Target, an L-rhamnose mutarotase from Halobacteria: MVTEDTDHDRIAMIQHLDPDRVDDYLEAHENVPEAVSEQMRASGVETFELFVEDDLSIGYLEVADFERFTEEYSDNPECEAWEREVGEYKRSGVETDDAEIPTMDHVWSLKDATE

Starting binder, a 94-residue minibinder: SEELKKEMFKILEDYKEYGHPDFPFLYMKMKRIFNKALEGLDDPELREELSKQFKESFVEFAKEADAADPEQRKEVYDEFREKLREFFDIIESQ

In silico complex, binder last:
Amino acid sequence: MVTEDTDHDRIAMIQHLDPDRVDDYLEAHENVPEAVSEQMRASGVETFELFVEDDLSIGYLEVADFERFTEEYSDNPECEAWEREVGEYKRSGVETDDAEIPTMDHVWSLKDATE
Amino acid sequence: SEELKKEMFKILEDYKEYGHPDFPFLYMKMKRIFNKALEGLDDPELREELSKQFKESFVEFAKEADAADPEQRKEVYDEFREKLREFFDIIESQ
């Protein structure tokens, strides 16, 4: 695969945690399996930052192709095992009429403004 | 293809047994397979319509499964499997 000269997708993912399991979620992320981070890198993720406040988890990522990343990530058995573990600490995700992971629009970037 | 259909049903059966509540992740897995199955169609309008119907069916399934007690949940999964079979029947008939 040849890296193209294109802008990365900048995505903020929203996940809602089980209020009683937030500490478990935080503890799990102390030792994210190497296979998970290897898959993210192989799928073109250049940045992934995870933020938690109360029962809200925000994952910010910069990735060459978000759709390709989600496809490859979900097809990896080690990533699925990780997602099953941390999924126990989340609410079920049926709060909206959309099946997709909720995301937020990217509105402004200091990086782009200061080029 | 027959392999994609088998893979989809295996995923649904695994989650039926496990009862995992993370539906957005389950959708992510199933959408990948369904989109691959749709790539075999030469009709862009049919592909778009089936994709829309699949997503709507999944949303209904997820809400029903989340609200169900453990015994009812298995029945909800079985009903969704039947809807998936209908989607694959349409795809295979093309």

The site on the target combined a largely acidic helical surface, from Glu67 to Glu88, with a loop running from Lys90 to Pro102. That loop offered nonpolar patches at Val94, Ala99 and Ile101 among further carboxylates. The binder approached with its first three helices and the loop joining helices 1 and 2. All structures and outcomes below are model predictions, untested by experiment.

## Candidate 1

Tyr15→Asp in helix 1, with Phe23→Met and Phe25→Ile in helix 2, gave a large predicted loss. The binder's Tyr15 had hydrogen-bonded to the target's Glu80 and rested on Arg84; aspartate hardly reached Arg84. Met23 kept a backbone hydrogen bond to the target's Ser92, but Ile25 gave up the phenyl ring's packing against Tyr73, Ser74, Glu80 and Glu83. Removing the aromatic surfaces probably cost too much packing, though no single mutation could be blamed.

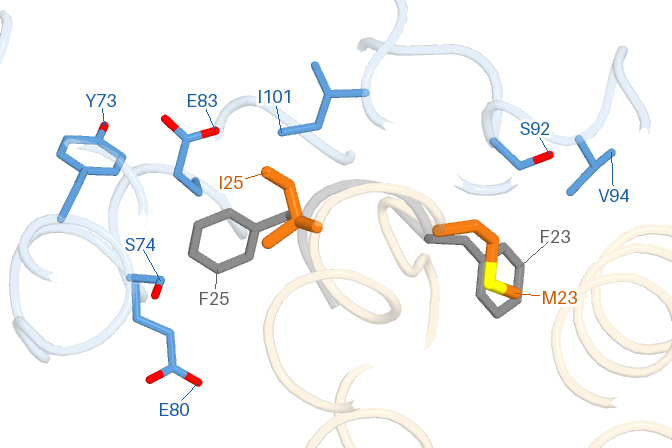
Phe25→Ile and Phe23→Met near the target's Tyr73, Glu80, Ser92 and Val94, with old side chains gray, new ones orange and target residues blue. Each close-up shows one of several predicted models, with close polar atoms joined by dashes; only those that persist from model to model count as bonds in the text.

## Candidate 2

Arg32→Lys in helix 2 and Lys55→His in helix 3 were together predicted to weaken binding. Lys32 preserved the salt bridge to the target's Asp75, whereas His55 lost the one to Asp98. Histidine is shorter than lysine and mostly uncharged, so it plausibly suited this acidic loop less well.

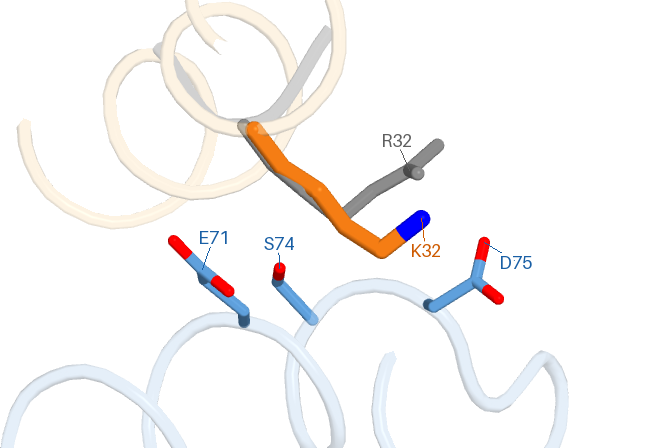
Arg32→Lys beside the target's Glu71, Ser74 and Asp75.

## Candidate 3

Pro24→Tyr and Tyr27→Phe, both in helix 2, produced a better predicted binder, which became the parent sequence. Proline had touched the target's Gly93 and Ile101; the larger tyrosine also covered Ala99, Glu100 and Pro102. Phe27 lay against Ala99 and Glu100 just as tyrosine had. Wider coverage of the target's loop seemed the likeliest explanation.

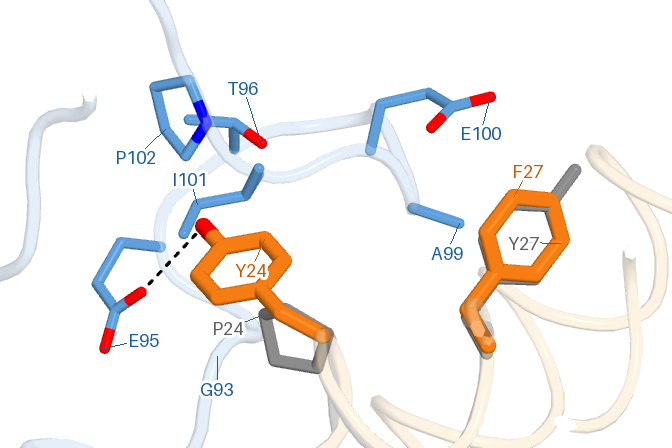
Pro24→Tyr and Tyr27→Phe with the target's Gly93, Ala99, Glu100, Ile101 and Pro102.

## Candidate 4

Combining Gly19→Leu in the binder's loop, Tyr24→Leu in helix 2 and Lys63→Met in helix 3 was predicted to be strongly deleterious. The complex could not be modelled reliably. In the parent sequence, Gly19's backbone had hydrogen-bonded to the target's Arg84, Tyr24 had covered the target's loop, and Lys63 had paired with Asp97. Lost flexibility, packing or charge could each have contributed.

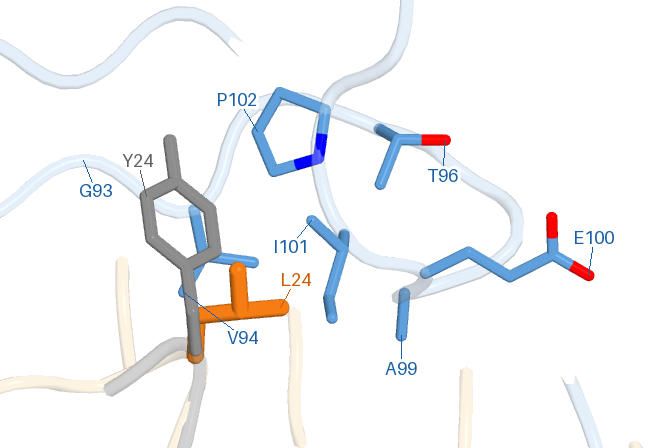
Tyr24→Leu with the target's Gly93, Val94, Ala99 and Ile101.

## Candidate 5

Tyr15→Lys in helix 1, with Tyr18→His and Pro21→Ser in the following loop, brought a predicted loss. Lys15 made no lasting contact, giving up tyrosine's hydrogen bond to the target's Glu80 despite its complementary charge. His18 settled against the target's Arg84, and Ser21 touched Ser92 where proline had met Glu83 and Arg84. These new contacts apparently did not compensate.

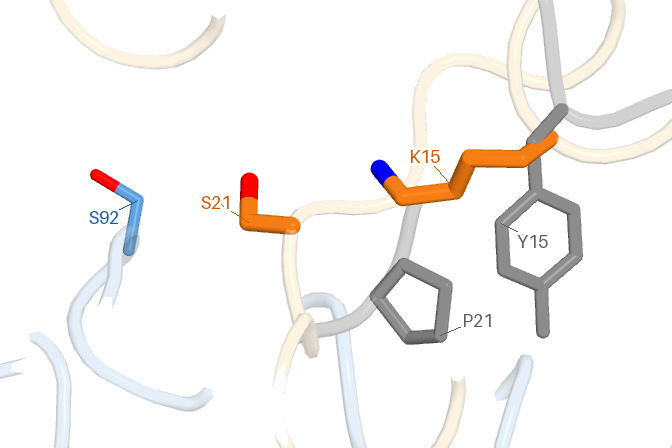
Pro21→Ser and Tyr15→Lys with the target's Ser92, the old binder overlaid on the new pose.

## Candidate 6

Ile11→Thr in helix 1, plus Phe23→Tyr and Lys29→Ile in helix 2, was predicted to strengthen binding, and all were carried forward. Position 11 stayed off the interface. Tyr23 lost the backbone hydrogen bond to the target's Ser92, and Ile29 still touched Glu80 but gave up lysine's salt bridge to it and hydrogen bond to Ser74. Elsewhere, the binder's Tyr18 gained a hydrogen bond to the target's Arg84, and Tyr24 reached Val94. With so much lost locally, the contacts did not clearly explain the gain.

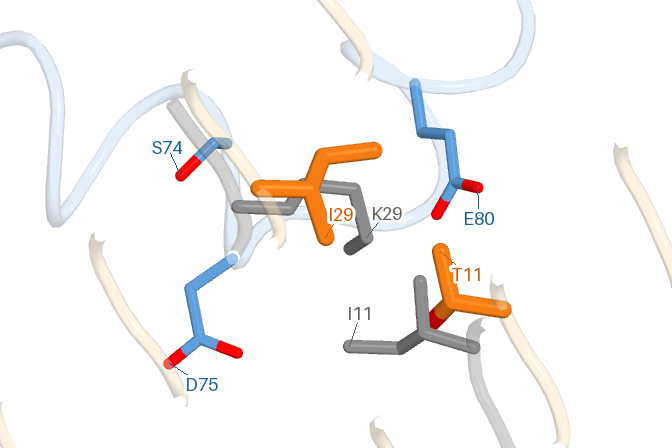
Lys29→Ile and Ile11→Thr with the target's Ser74, Asp75 and Glu80.

## Candidate 7

With Tyr24→Phe and Arg32→Leu in helix 2, the design was a much poorer predicted binder. No dependable pose emerged. Tyr24 had hydrogen-bonded to the backbone of the target's Glu95, while Arg32 had formed hydrogen bonds to Ser74 and a salt bridge to Asp75. Neither nonpolar side chain could supply such bonds, which may explain the loss.

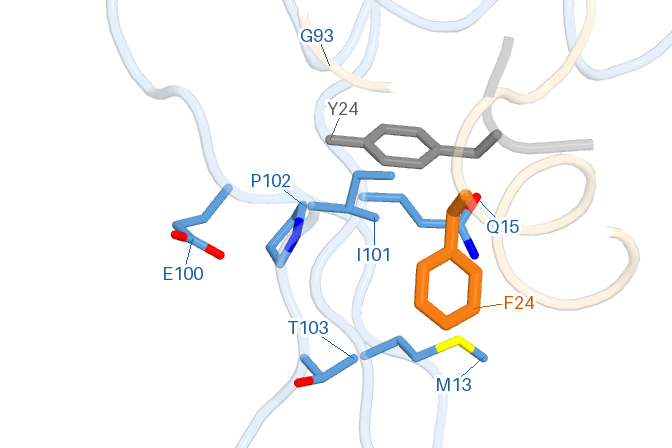
Tyr24→Phe near the target's Gly93, Glu100, Ile101 and Pro102.

## Candidate 8

Gln72→Thr in helix 4 was predicted to be neutral, and the parent sequence was retained. Neither side chain made steady contact with the target, so this polar exchange had little obvious way to affect the interface.

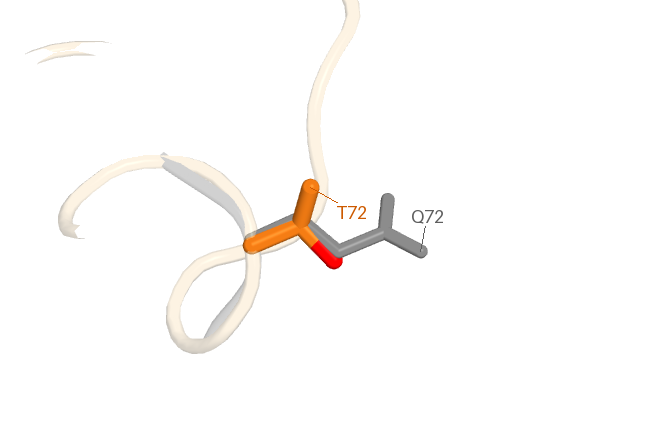
Gln72→Thr, with no target residue close enough to be drawn.

## Candidate 9

Phe25→His, alone in helix 2, was predicted to weaken binding. Phenylalanine had nestled among the target's Tyr73, Ser74, Glu80 and Glu83, but histidine kept only Glu83. Even glutamate offers nonpolar carbons to pack against, and the smaller, more polar ring probably covered them less well. Isoleucine had also failed to reach this patch in candidate 1.

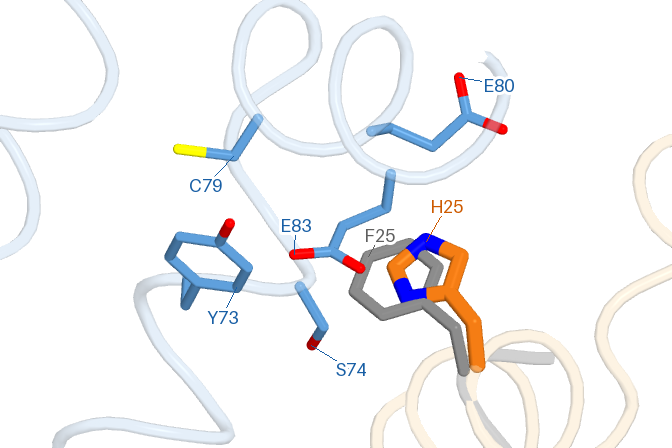
Phe25→His among the target's Tyr73, Ser74, Glu80 and Glu83.

## Candidate 10

Tyr23→Thr in helix 2 and Lys55→Asn in helix 3 led to a large predicted loss. Position 23 only grazed the target before and after. Neutral Asn55, however, lost the salt bridge to the target's Asp98, and the binder's Lys31 lost its own to Glu100. Poorer charge pairing was a plausible cause, although threonine might also have destabilized the helix.

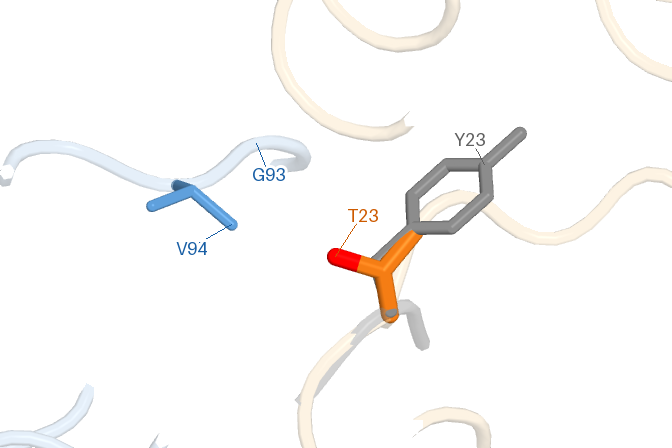
Tyr23→Thr near the target's Gly93 and Val94.

## Candidate 11

Tyr18→His in the binder's loop left predicted binding essentially unchanged and was not adopted. Tyrosine's hydrogen bond and packing with the target's Arg84 shrank to a glancing contact, so they seemed dispensable. This suggested that the loss in candidate 5 came from its other mutations.

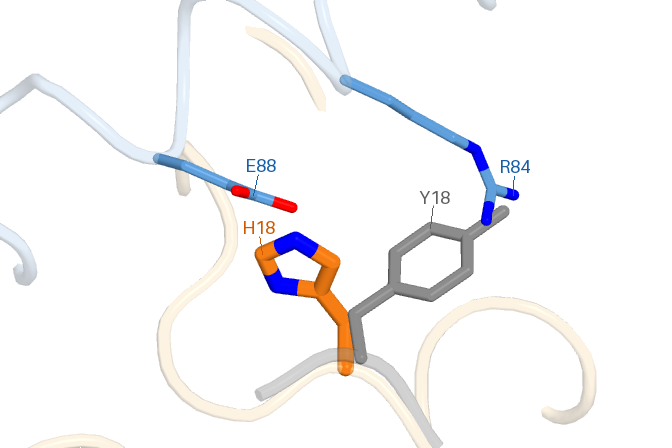
Tyr18→His beside the target's Arg84 and Glu88.

## Candidate 12

Tyr18→Trp in the loop, Met28→His in helix 2 and Ala62→Asp in helix 3 were jointly predicted to be highly deleterious. The binder's placement became too uncertain to read new contacts. Previously, Tyr18 had met the target's Arg84, Met28 had rested on Thr70 and Ser74, and Ala62 on Val94. Putting polar groups into the last two packing positions may have been costly, as may tryptophan's bulk.

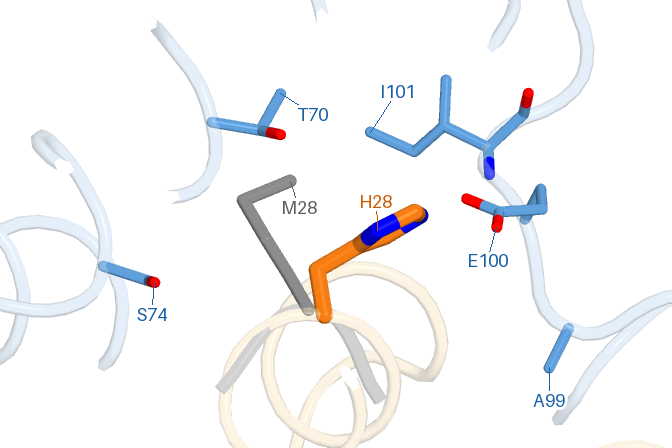
Met28→His near the target's Thr70, Ser74 and Ile101, with the variant overlaid on the earlier design's pose.

## Candidate 13

Pro21→Val in the binder's loop yielded a predicted gain and entered the parent sequence. Proline had made no steady contact here, and valine merely brushed the target's Ser92. Next door, the binder's His20 gained a hydrogen bond to the backbone of the target's Gly87, while Tyr18 lost its bond to Arg84. The benefit was probably indirect, with the loop settling differently once proline's constraint was removed.

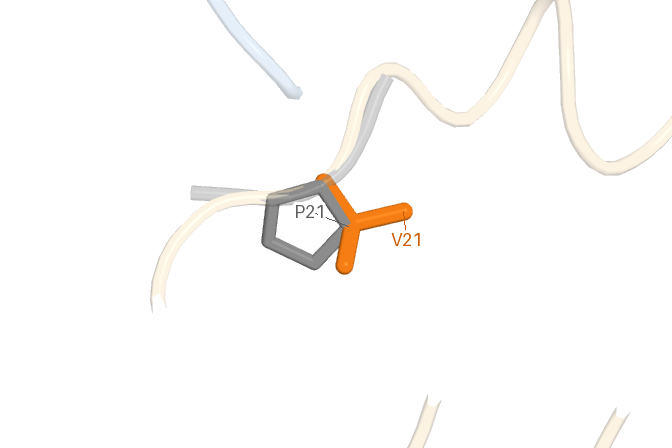
Pro21→Val, with no target residue near enough to be shown.

## Candidate 14

Tyr23→Arg and Met28→Lys in helix 2, with Lys55→Arg in helix 3, were predicted to weaken binding greatly. Arg23 kept the backbone hydrogen bond to the target's Ser92 that Tyr23 made in the current parent sequence. Lys28 retained contact with the target's Thr70 but not Ser74, and Arg55 lost lysine's salt bridges to Asp98 and Glu100. Extra positive charge apparently was not enough without suitable placement.

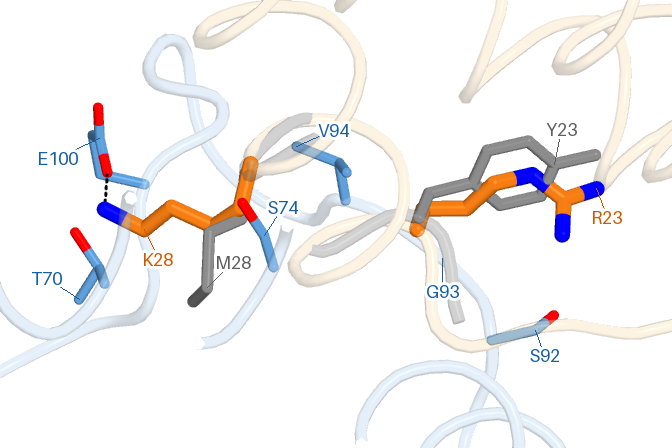
Tyr23→Arg and Met28→Lys with the target's Thr70, Ser74, Ser92 and Val94.

## Candidate 15

Tyr24→Ile in helix 2 was about neutral in the prediction, so tyrosine stayed. Isoleucine lost the hydrogen bond to the target's Glu95 and contact with Val94 and Pro102, but still covered Ala99, Glu100 and Ile101 and added Gly93. Nonpolar bulk thus seemed sufficient, which shifted suspicion in candidates 4 and 7 toward the mutations at other positions.

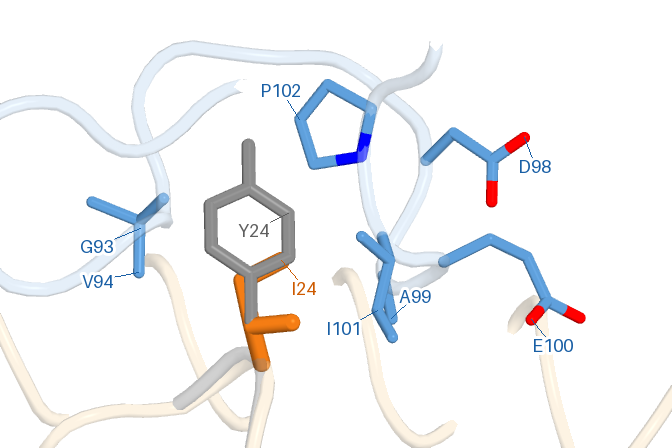
Tyr24→Ile against the target's Gly93, Ala99, Glu100 and Ile101.

## Candidate 16

The helix 2 reversion Phe27→Tyr brought no clear predicted gain or loss and was not kept. Both rings lay on the target's Ala99 and Glu100, leaving the hydroxyl no evident role. By inference, Pro24→Tyr had supplied the gain in candidate 3.

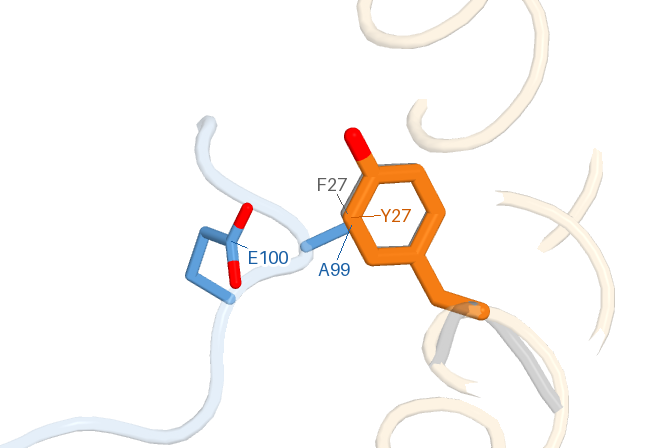
Phe27→Tyr over the target's Ala99 and Glu100.

## Candidate 17

Tyr18→Gln in the loop, Arg32→Lys in helix 2 and Lys63→Arg in helix 3 made a far poorer predicted binder. Gln18 scarcely reached the target's Arg84, and Arg63 preserved the salt bridge to Asp97. Lys32 still paired with the target's Asp75 but lost the hydrogen bonds to Glu71 and Ser74, which arginine's branched guanidinium could make simultaneously. That loss may have mattered, as may the disappearance of the salt bridge from the binder's Lys55 to Asp98.

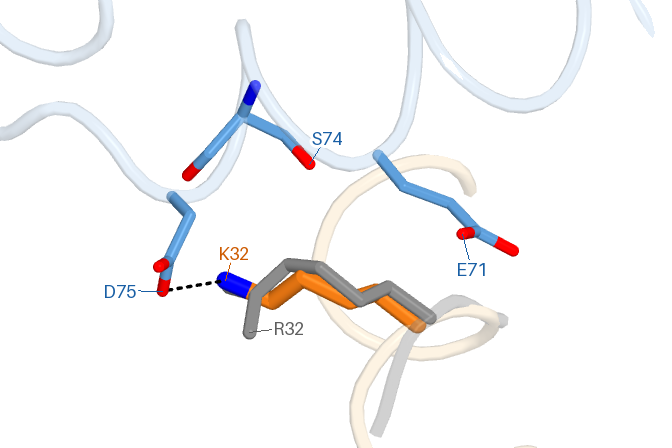
Arg32→Lys with the target's Glu71, Ser74 and Asp75.

## Candidate 18

Asp22→Glu in the loop, with Tyr23→Asn and Phe27→Leu in helix 2, caused a large predicted loss. Glu22 kept the salt bridge to the target's Lys90 and escaped the like charge of Glu83. However, Asn23 lost the backbone hydrogen bond to the target's Ser92, and Leu27 touched Ala99 without reaching Glu100. The binder's Lys55 and Phe58 also lost contacts, suggesting a generally looser fit along the target's loop.

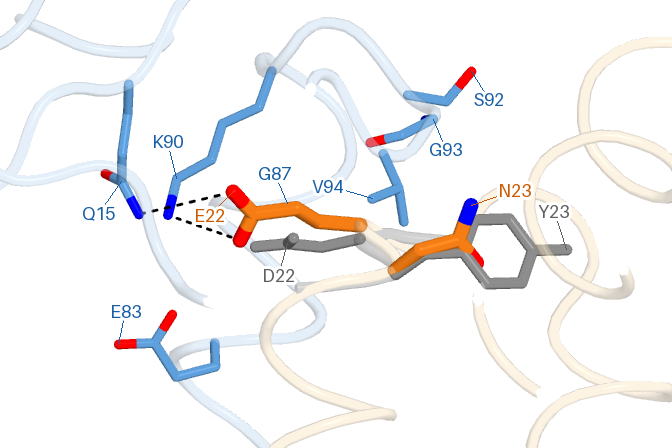
Asp22→Glu and Tyr23→Asn near the target's Glu83, Lys90, Ser92 and Val94.

## Candidate 19

Asp66→Asn in helix 3 was predicted to have little effect and was not adopted. The similarly shaped amide kept the hydrogen bond to the target's Ser92 and the packing on Ser92 and Gly93, so the charge appeared unnecessary.

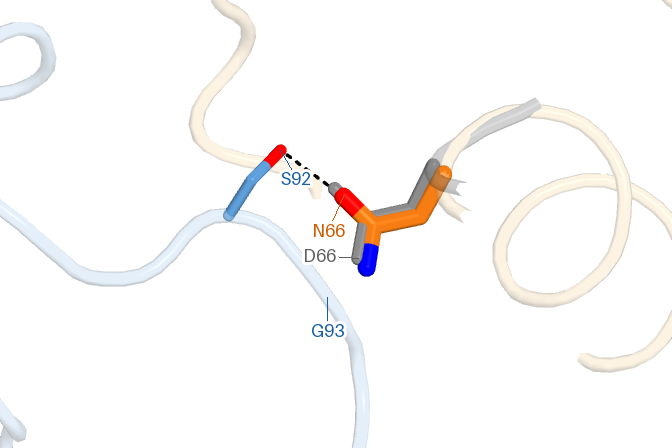
Asp66→Asn beside the target's Ser92 and Gly93.

## The final design

Candidate 13 was the best overall and a far better predicted binder than the starting design. It carried Ile11→Thr, Pro21→Val, Phe23→Tyr, Pro24→Tyr, Tyr27→Phe and Lys29→Ile, and its interface was modelled with confidence.

Final binder: SEELKKEMFKTLEDYKEYGHVDYYFLFMIMKRIFNKALEGLDDPELREELSKQFKESFVEFAKEADAADPEQRKEVYDEFREKLREFFDIIESQ

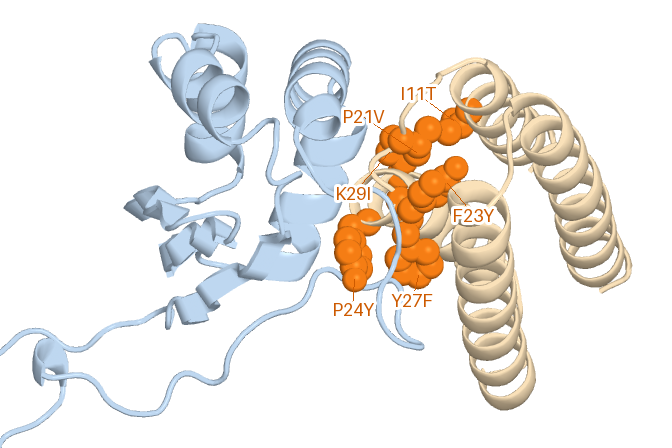
The whole final complex, with the target pale blue, the binder pale orange and side chains that differ from the start as orange spheres.

The predictions favored a nonpolar core on the binder's helix 2. Phe25, against the target's Tyr73, Ser74, Glu80 and Glu83, had the most direct support, since histidine alone was deleterious. Position 24 suited tyrosine or isoleucine over the target's Ala99 to Ile101, and position 27 either phenylalanine or tyrosine. In the preceding loop, valine was preferred to proline at 21.

Around that core, the predictions favored well-placed polar partners: Arg32 for the target's Glu71, Ser74 and Asp75, Lys55 for Asp98 and Glu100, Lys63 for Asp97, and Tyr15 for Glu80. Every candidate that replaced one of these fared worse, as did those replacing Tyr23 or Met28, though always with other mutations present. Positions 18, 66 and 72 tolerated histidine, asparagine and threonine, respectively.

On this evidence, a design should avoid shrinking the ring at 25, putting polar groups at the packing positions 28 and 62, and treating lysine and arginine as interchangeable. Although the site was acidic, the predictions favored positive charge mainly where it reached a specific partner.